The target was a carboxypeptidase regulatory-like domain-containing protein from Actinomycetota: MRALAALAAVIAASSAGAATSSSGLRGLVMRGPNTPVCTAEQPCSEPAKNVTLVFSRNGQVVRRAKTNDQGRYRVALAPGLYVVRLTPKPNIGRGLEPVRARVVRARFRRVDFSIDTGIR

The starting binder was a 118-residue nanobody (VHH): EVQLVESGGGLVQPGGSLRLSCAASGYTGKIYVTGWYRQAPGKGREFVAAINRDGSIAYADSVKGRFTISRDNSKNTVYLQMNSLRAEDTAVYYCAALESWWSPRWYWGQGTQVTVSS

This is the structural model for those sequences.
């Protein structure tokens, strides 16, 4: 009984591991606007440093990715459509966009996110 | 890709008025901010005025009270009404737009000459 369950788990792990290692998302997360009016000399957005993106599929958290000091992230994910949220949840503003991202086979697709402060 | 076309420049005497227009085309969404910039001979480009999608406006201190930015969404056009013009307002005036606040890409027009001279 227990030996048969272990064999099934090994097969499933092998398939998931291969797909996850070859596909995912990467990109830049920007926070803003930090002023009501942007100008070419004074940009109104900044890299969203050290924020955590939570990737969910079928109602379950699959993986988290934290942005670096330049607001960039890279996350390995199996192909599919993910719901993406920010944690901790922003107190003010419209939050993270987009809220969904598609992962394609065999590449790290670039998806950039914005965190809208609501300043207008 | 966004394209911007300025018009309305010319030669005026000090104390005169001009109205610049910036017509936008070639985009499917709304522009987040549109602004006017100017460059006098031998100087860097400087900010003049801007209006964002929600109607918030900023002016450079040097033009406050004399210049007015406005927008006509039905024509996708932004205007700069320039009153009480001075010799130091002489410059090439550029329209510039930012499609999204999180994007680093600004679109620029070709410019229109404004000359304030006796």
């Amino acid at each position: 009984m227990r030996a048969l369950a272990a064999l099934a788990a090994v097969i499933a792990a092998s398939s998931a591991g291969a797909a996850t290692s070859s596909s995912g998302l990467r990109g830049l997360v920007m926070r803003g606007p930090n002023t009501p009016v942007c100008t070419a000399e004074q940009p109104c957005s900044e890299p969203a440093k050290n924020v955590t993106l939570v990737f969910s599929r079928n109602g379950q958290v699959v993986r988290r990715a934290k942005t670096n000091d330049q607001g960039r992230y890279r996350v390995a994910l199996a192909p599919g459509l993910y719901v993406v949220r920010l944690t901790p949840k922003p107190n003010i503003g419209r939050g993270l966009e987009p809220v969904r991202a598609r992962v394609v086979r065999a590449r790290f697709r670039r998806v950039d996110f914005s965190i809208d402060t609501g300043i207008r | 890709e966004v394209q911007l076309v300025e018009s309305g420049g010319g030669l005026v005497q000090p104390g005169g008025s001009l109205r610049l227009s910036c017509a936008a085309s070639g985009y499917t969404g709304k522009i987040y901010v549109t602004g006017w910039y100017r460059q006098a001979p031998g100087k860097g480009r400087e900010f003049v005025a801007a209006i964002n999608r929600d109607g918030s406006i900023a002016y450079a201190d040097s033009v406050k009270g004399r210049f007015t930015i406005s927008r006509d969404n039905s024509k996708n056009t932004v205007y700069l009404q320039m009153n009480s013009l001075r010799a130091e307002d002489t410059a090439v005036y550029y329209c510039a737009a930012l499609e999204s606040w999180w994007s680093p890409r600004w679109y620029w027009g070709q410019g229109t000459q404004v000359t304030v001279s006796s």

Residues were numbered sequentially along each chain, not by an antibody scheme. The site comprised a target loop from Pro33 to Ser45, strand residues Met30 to Gly32 and Ser114 to Asp116, and the terminal Ile119 and Arg120. In the starting complex, binder Trp101 and Trp102 of CDR3 lay against the strands. Binder Tyr32, Leu98 and Trp106 gathered around target Cys38, framework aromatics met target Thr39 to Glu41, and Asp54 of CDR2 formed a salt bridge with target Arg120.

All structures and effects reported here were computed, not measured. Each mutant was built on and compared with the template, the best design so far, and replaced it only when predicted to be better.

Trp102Ser improved predicted affinity for the target. The CDR3 tryptophan had rested on target Met30 and Ser114, which serine only grazed. Binder Val33 gained contact with target Cys38, while binder Trp101 lost target Ile115. The indole may have been too bulky here, although the contacts alone did not explain the gain. This mutant became the template.

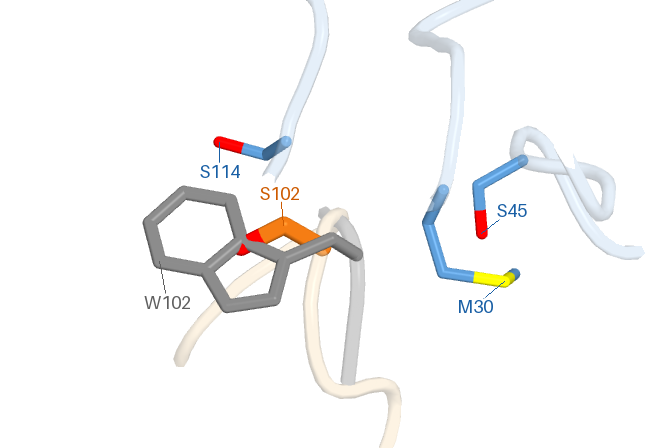
Trp102Ser beside target Met30, Ser45 and Ser114, with the old side chain gray, the new one orange and target residues blue. Each close-up shows one of several predicted models, with close polar atoms joined by dashes; only those that persist from model to model count as bonds in the text.

The outcome of Tyr32Trp was no real change in predicted binding. The larger CDR1 ring lay against target Arg120 instead of Cys38, perhaps trading one contact for another of similar value. Tyrosine was retained.

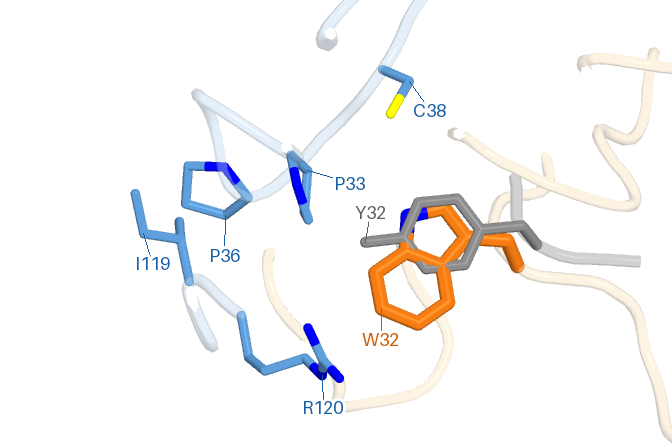
Tyr32Trp with target Pro33, Pro36, Cys38 and Arg120.

The modelled interaction of the Ser56Leu mutant lost strength against the template. Serine in CDR2 had skimmed target Pro36, Val37 and Arg120. Leucine settled against Arg120, but binder Asp54 lost its packing there, suggesting that the two side chains competed for the arginine.

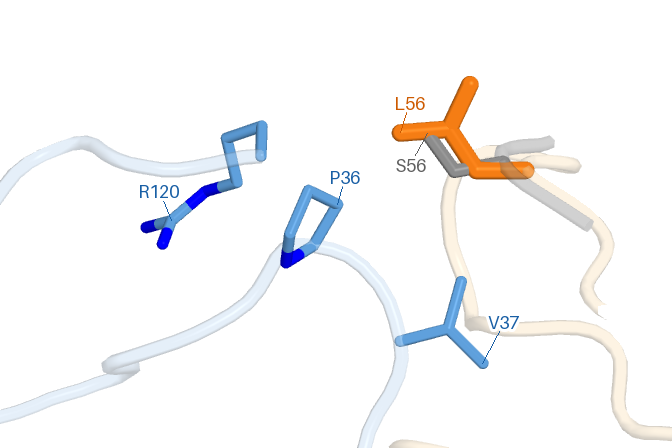
Ser56Leu with target Pro36, Val37 and Arg120.

Together, Tyr32Thr, Leu98Phe and Trp106Ser amounted to a large downgrade in predicted binding. All three original residues had contacted target Cys38, with Trp106 also covering target Thr39 and Ala40. The mutant could not be placed reliably, so its contacts were unknown, but disruption of this hydrophobic cluster was a plausible cause.

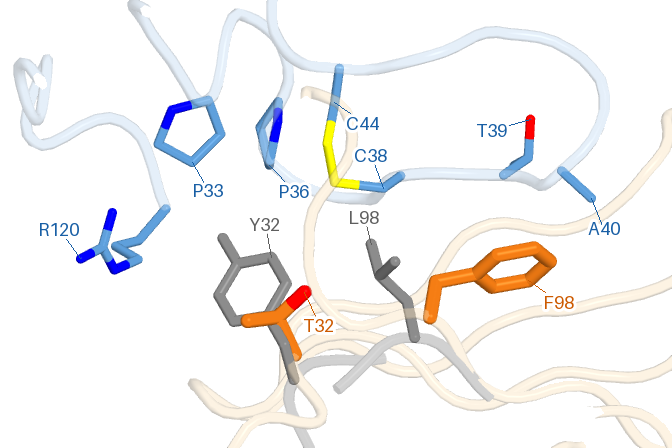
Tyr32Thr and Leu98Phe laid onto the earlier design's pose, near target Cys38, Thr39 and Ala40.

Trp106Phe was unfavorable for predicted binding. The smaller CDR3 ring still covered target Thr39 and Ala40, but both it and binder Val33 lost target Cys38. Binder Trp101 regained target Ile115, which apparently did not make up for the reduced coverage of the loop.

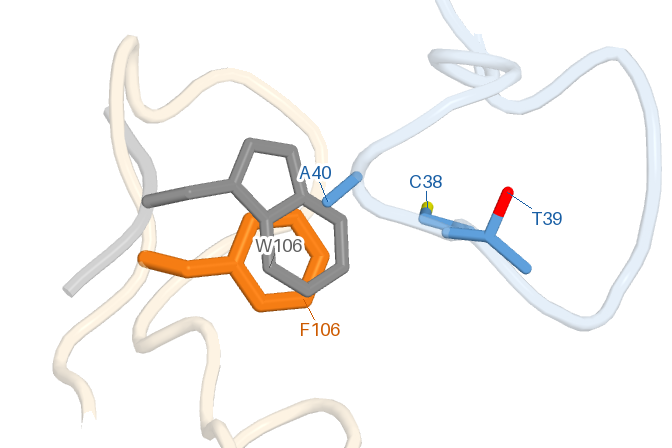
Trp106Phe with target Cys38, Thr39 and Ala40.

Computed binding after Tyr32Thr alone was on par with that of the template. Threonine gave up target Cys38 and made no lasting contact in its place. The tyrosine thus seemed dispensable, pointing to positions 98 and 106, or the combination, as the source of the earlier triple mutant's loss.

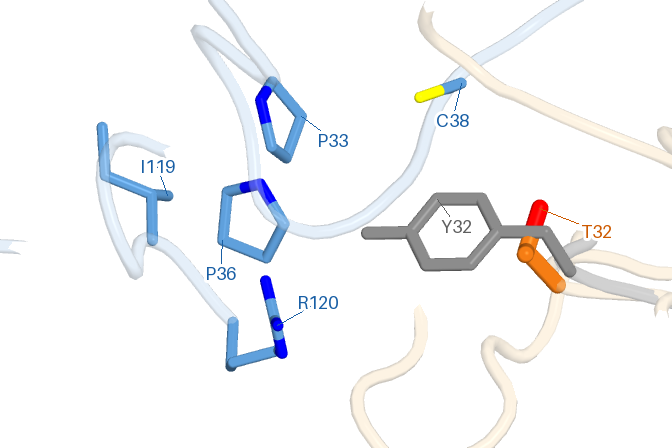
Tyr32Thr with target Pro33, Pro36, Cys38 and Arg120.

Combining Ile57Val, Ala58Val and Leu98Val sharply worsened predicted affinity. In CDR2, position 57 lost its faint contact with target Val37, while position 58 stayed against that residue. In CDR3, Val98 fell short of target Cys38. Binder Phe47 also lost its backbone hydrogen bond to target Glu41, although binder Val33 gained target Val37. Either of the losses at Cys38 and Glu41 could have mattered, and no mutation was isolated.

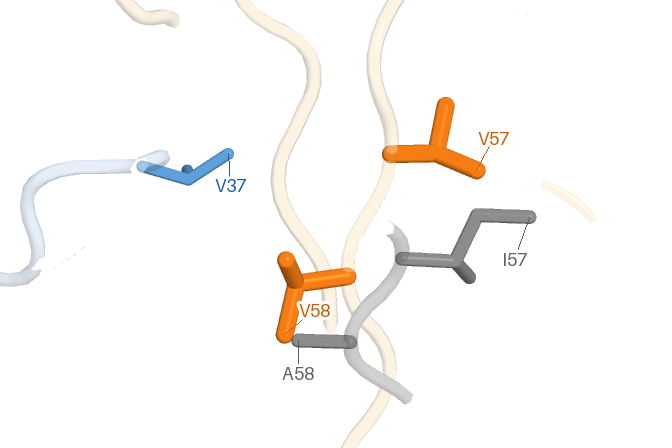
Ala58Val and Ile57Val with target Val37.

The outcome of Ser102Leu, Pro104Thr and Arg105Phe was a gain in predicted binding. Leucine restored packing against target Met30 and Ser114, plausibly suiting the methionine's nonpolar surface with less bulk than tryptophan. Pro104 had brushed target Ser45, whereas Thr104 made no consistent contact, nor did either residue at 105. Credit could not be divided, and all three CDR3 mutations entered the template.

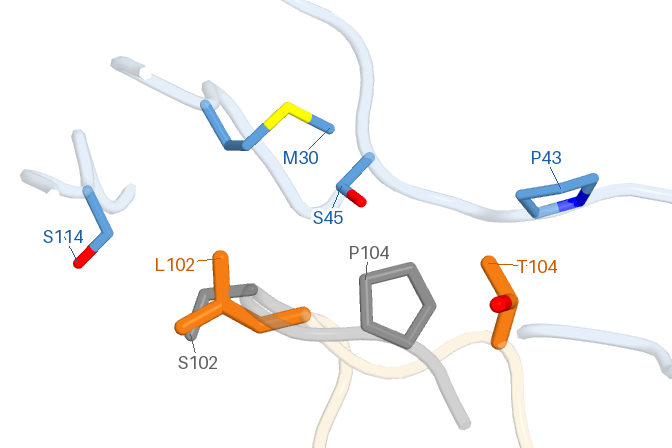
Ser102Leu and Pro104Thr with target Met30, Pro43, Ser45 and Ser114.

The Val33Thr mutant made a weaker predicted interaction than the new template. Replacing a methyl with a hydroxyl in CDR1 left only marginal contact with target Cys38. Binder Asn52 gained target Val37, but a hydrogen bond that binder Ser56 made to the target Arg120 backbone in this template disappeared. Either loss may have contributed in this background.

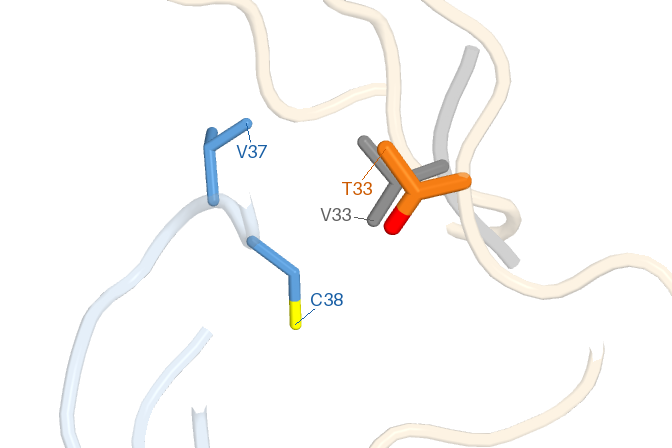
Val33Thr with target Val37 and Cys38.

Asp54Arg, Ala58Val and Thr104Tyr were jointly a steep downgrade to modelled binding. Arg54 still lay against target Arg120 but replaced the salt bridge with a pairing of like charges, and Val58 remained on target Val37. Tyr104 newly reached target Met30 and Pro43 and hydrogen-bonded to the Ser45 backbone. However, binder Phe47 and Ser56 lost their hydrogen bonds, and binder Leu98 left target Cys38. Charge repulsion or crowding may have outweighed the added contacts.

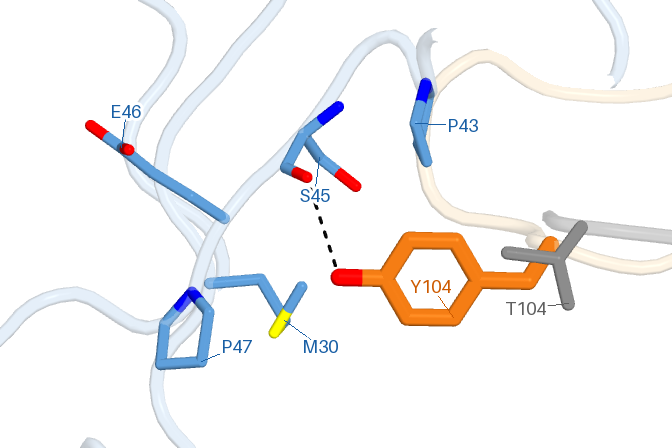
Thr104Tyr with target Met30, Pro43 and Ser45.

The set Val33Trp, Trp101Ile and Trp106Leu was strongly unfavorable for predicted binding, and the nanobody adopted a different pose. Trp101 had spanned target Arg31 to Pro33, Ser45, Ser114 and Asp116; isoleucine instead met target Asn34 and Glu46, with a backbone hydrogen bond to Arg31. Positions 33 and 106 both left target Cys38, the former for target Asn34 to Pro36 and Ile119, the latter for target Ile92. The two original tryptophans probably helped anchor the pose, though added bulk at 33 could also have displaced it.

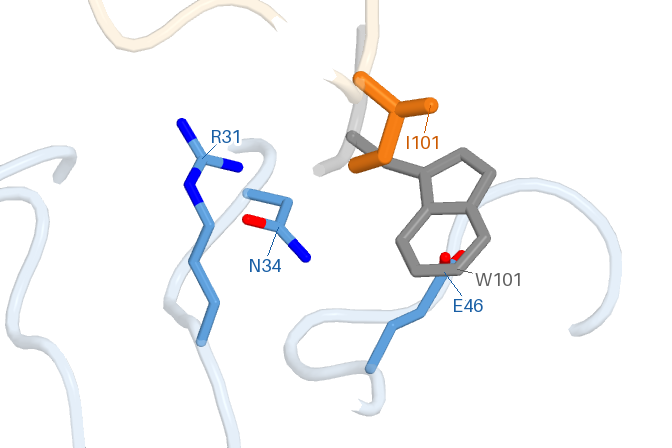
Trp101Ile with target Arg31, Asn34 and Glu46, the old binder laid onto the new pose.

Predicted binding after Val33Thr, Ser56Arg and Phe105Pro was far worse than that of the template, and the pose shifted. Thr33 only skimmed target Val37 and Cys38. Arg56 kept the hydrogen bond to the target Arg120 backbone and leaned on that residue, while binder Asp54 lost its packing there, as it had with Leu56. Position 105 remained out of steady contact, though proline may have altered the shape of CDR3.

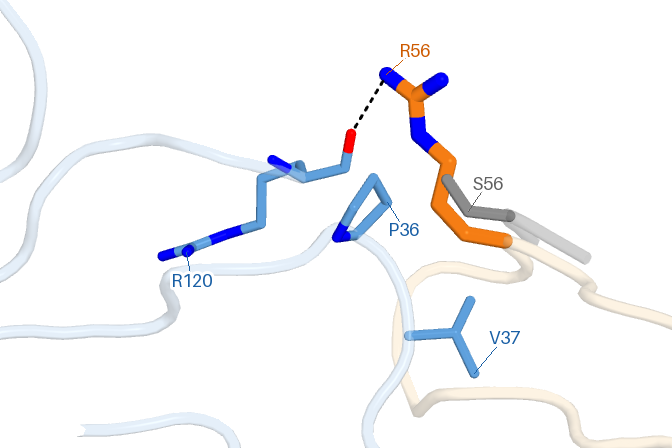
Ser56Arg with target Pro36, Val37 and Arg120.

Ala58Leu maintained predicted affinity. Both side chains sat against target Val37, so the extra nonpolar bulk appeared to be tolerated without benefit. Alanine stayed in the template.

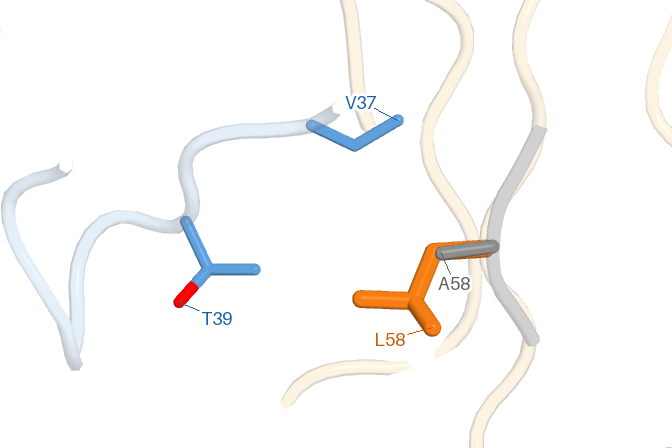
Ala58Leu with target Val37 and Thr39.

Asp54Tyr produced no real change in computed binding and was not adopted at this step. The salt bridge to target Arg120 was lost, but packing persisted. Aromatic rings can interact favorably with arginine, which may have compensated.

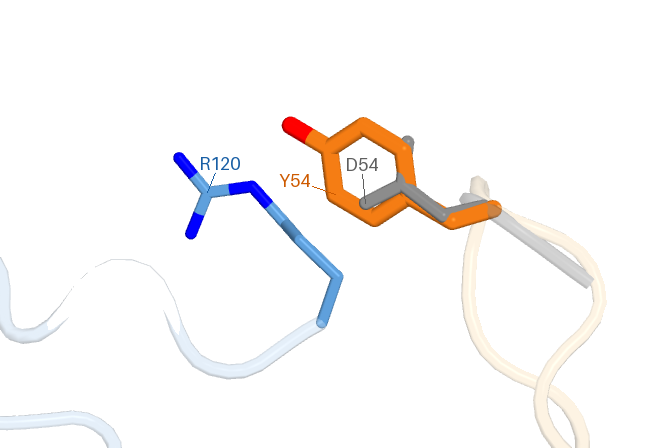
Asp54Tyr with target Arg120.

With Ala58Met, Leu102Val and Thr104Ala, the predicted interaction lost strength. Met58 stayed on target Val37, and position 104 still lacked a stable partner. Val102 lost target Met30 and only grazed Ser45 and Ser114, suggesting that it was too short. Binder Phe47 also lost its hydrogen bond, while binder Tyr37 and Trp101 gained target Glu41 and Ile115, respectively.

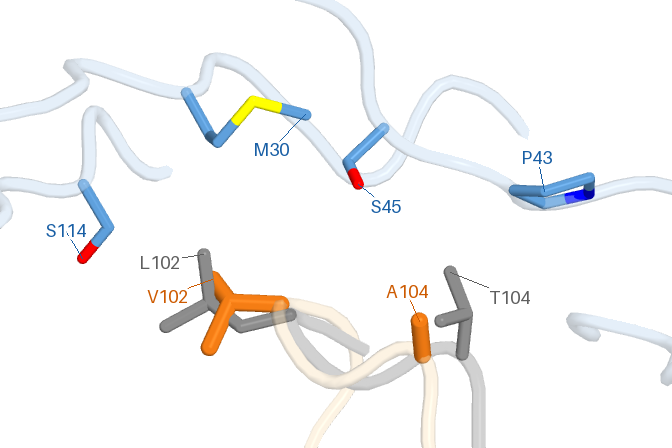
Leu102Val and Thr104Ala with target Met30, Pro43, Ser45 and Ser114.

Ile57Met proved a neutral mutation for predicted binding. Both residues made only glancing contact with target Val37, consistent with a peripheral position, and isoleucine was kept.

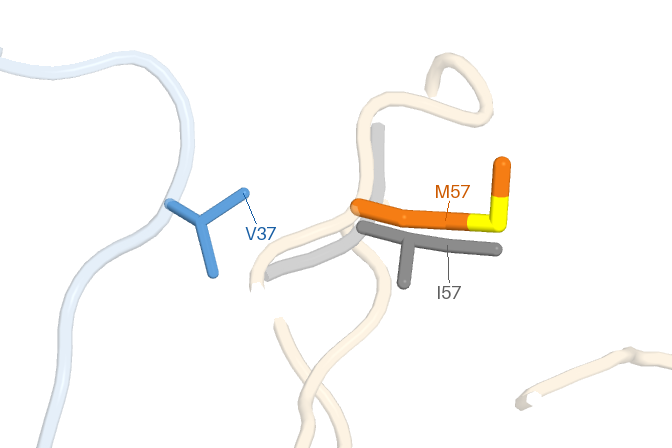
Ile57Met with target Val37.

Asp54Glu, Leu98Ala and Leu102Arg were together unfavorable for modelled binding. Glu54 touched target Arg120 without the salt bridge, and Ala98 no longer reached target Cys38. Arg102 gained a hydrogen bond to target Ser114 but lost Met30. Binder Tyr32 also left Cys38, and binder Trp101 lost its backbone hydrogen bond to target Ser45. The new polar contact apparently could not offset these losses.

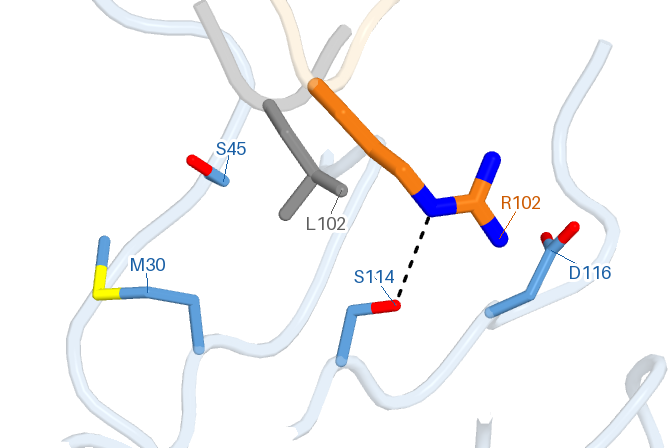
Leu102Arg with target Met30, Ser45, Ser114 and Asp116.

Predicted binding after Val33Thr, Asp54Tyr and Glu99Leu was better than that of the template, and all three were kept. Thr33 exchanged packing against target Cys38 for light contact with Val37 and Cys38, and Tyr54 lay on target Arg120 without a salt bridge. Neither residue at CDR3 position 99 engaged the target steadily, so the contacts did not explain the gain. Since Val33Thr alone had been unfavorable and Asp54Tyr neutral, Glu99Leu or an interplay among the mutations may have been responsible.

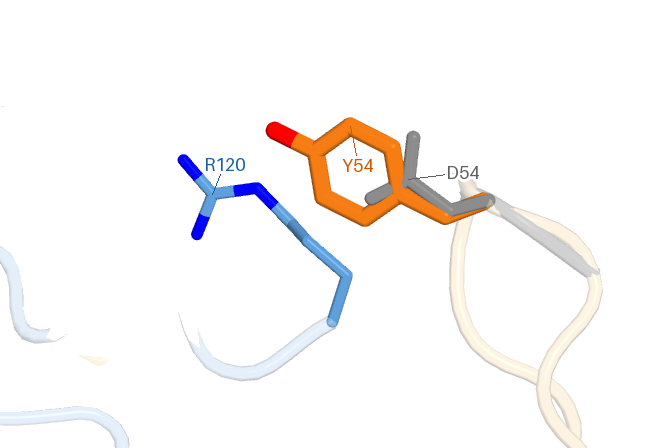
Asp54Tyr beside target Arg120.

This mutant was the best design overall, with a confidently modelled interface and far better predicted binding than the start. It carried Val33Thr, Asp54Tyr, Glu99Leu, Trp102Leu, Pro104Thr and Arg105Phe: EVQLVESGGGLVQPGGSLRLSCAASGYTGKIYTTGWYRQAPGKGREFVAAINRYGSIAYADSVKGRFTISRDNSKNTVYLQMNSLRAEDTAVYYCAALLSWLSTFWYWGQGTQVTVSS

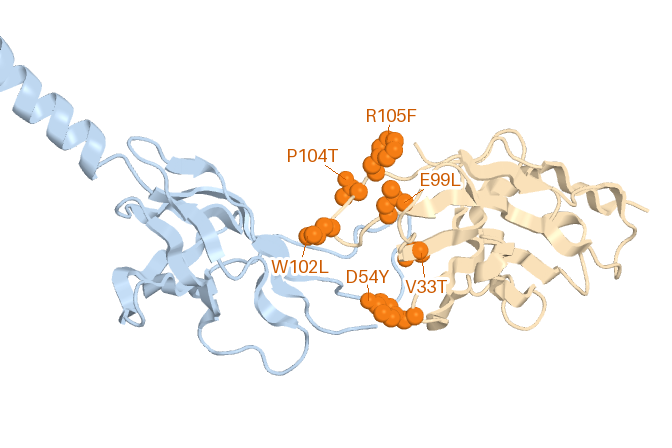
The final complex, with the target pale blue, the binder pale orange and side chains that differ from the start as orange spheres.

Overall, the predictions favored broad nonpolar coverage of the target loop, with binder Leu98 and Trp106 on target Cys38. Framework Tyr37, Phe47 and Trp108, which were never varied, held target Thr39 to Glu41. At the target strands, the preferred binder had tryptophan at 101 and a medium-sized hydrophobic residue, leucine, at 102, although both preferences rested on combined mutations. Beside target Arg120, the predictions accepted aspartate or tyrosine at binder position 54 and favored a small serine at 56. Binder positions 32 and 57 tolerated single substitutions, and 58 accepted leucine. Leu99 and Phe105 arrived in favorable combinations without steady contacts of their own, while Thr104 ultimately rested on target Pro43.

The predictions disfavored a smaller ring at binder position 106, bulk at 56, and Thr33 on its own. They also disfavored combinations that replaced Leu98 or Trp101, or that introduced arginine at 54, valine at 58, valine or arginine at 102, or proline at 105.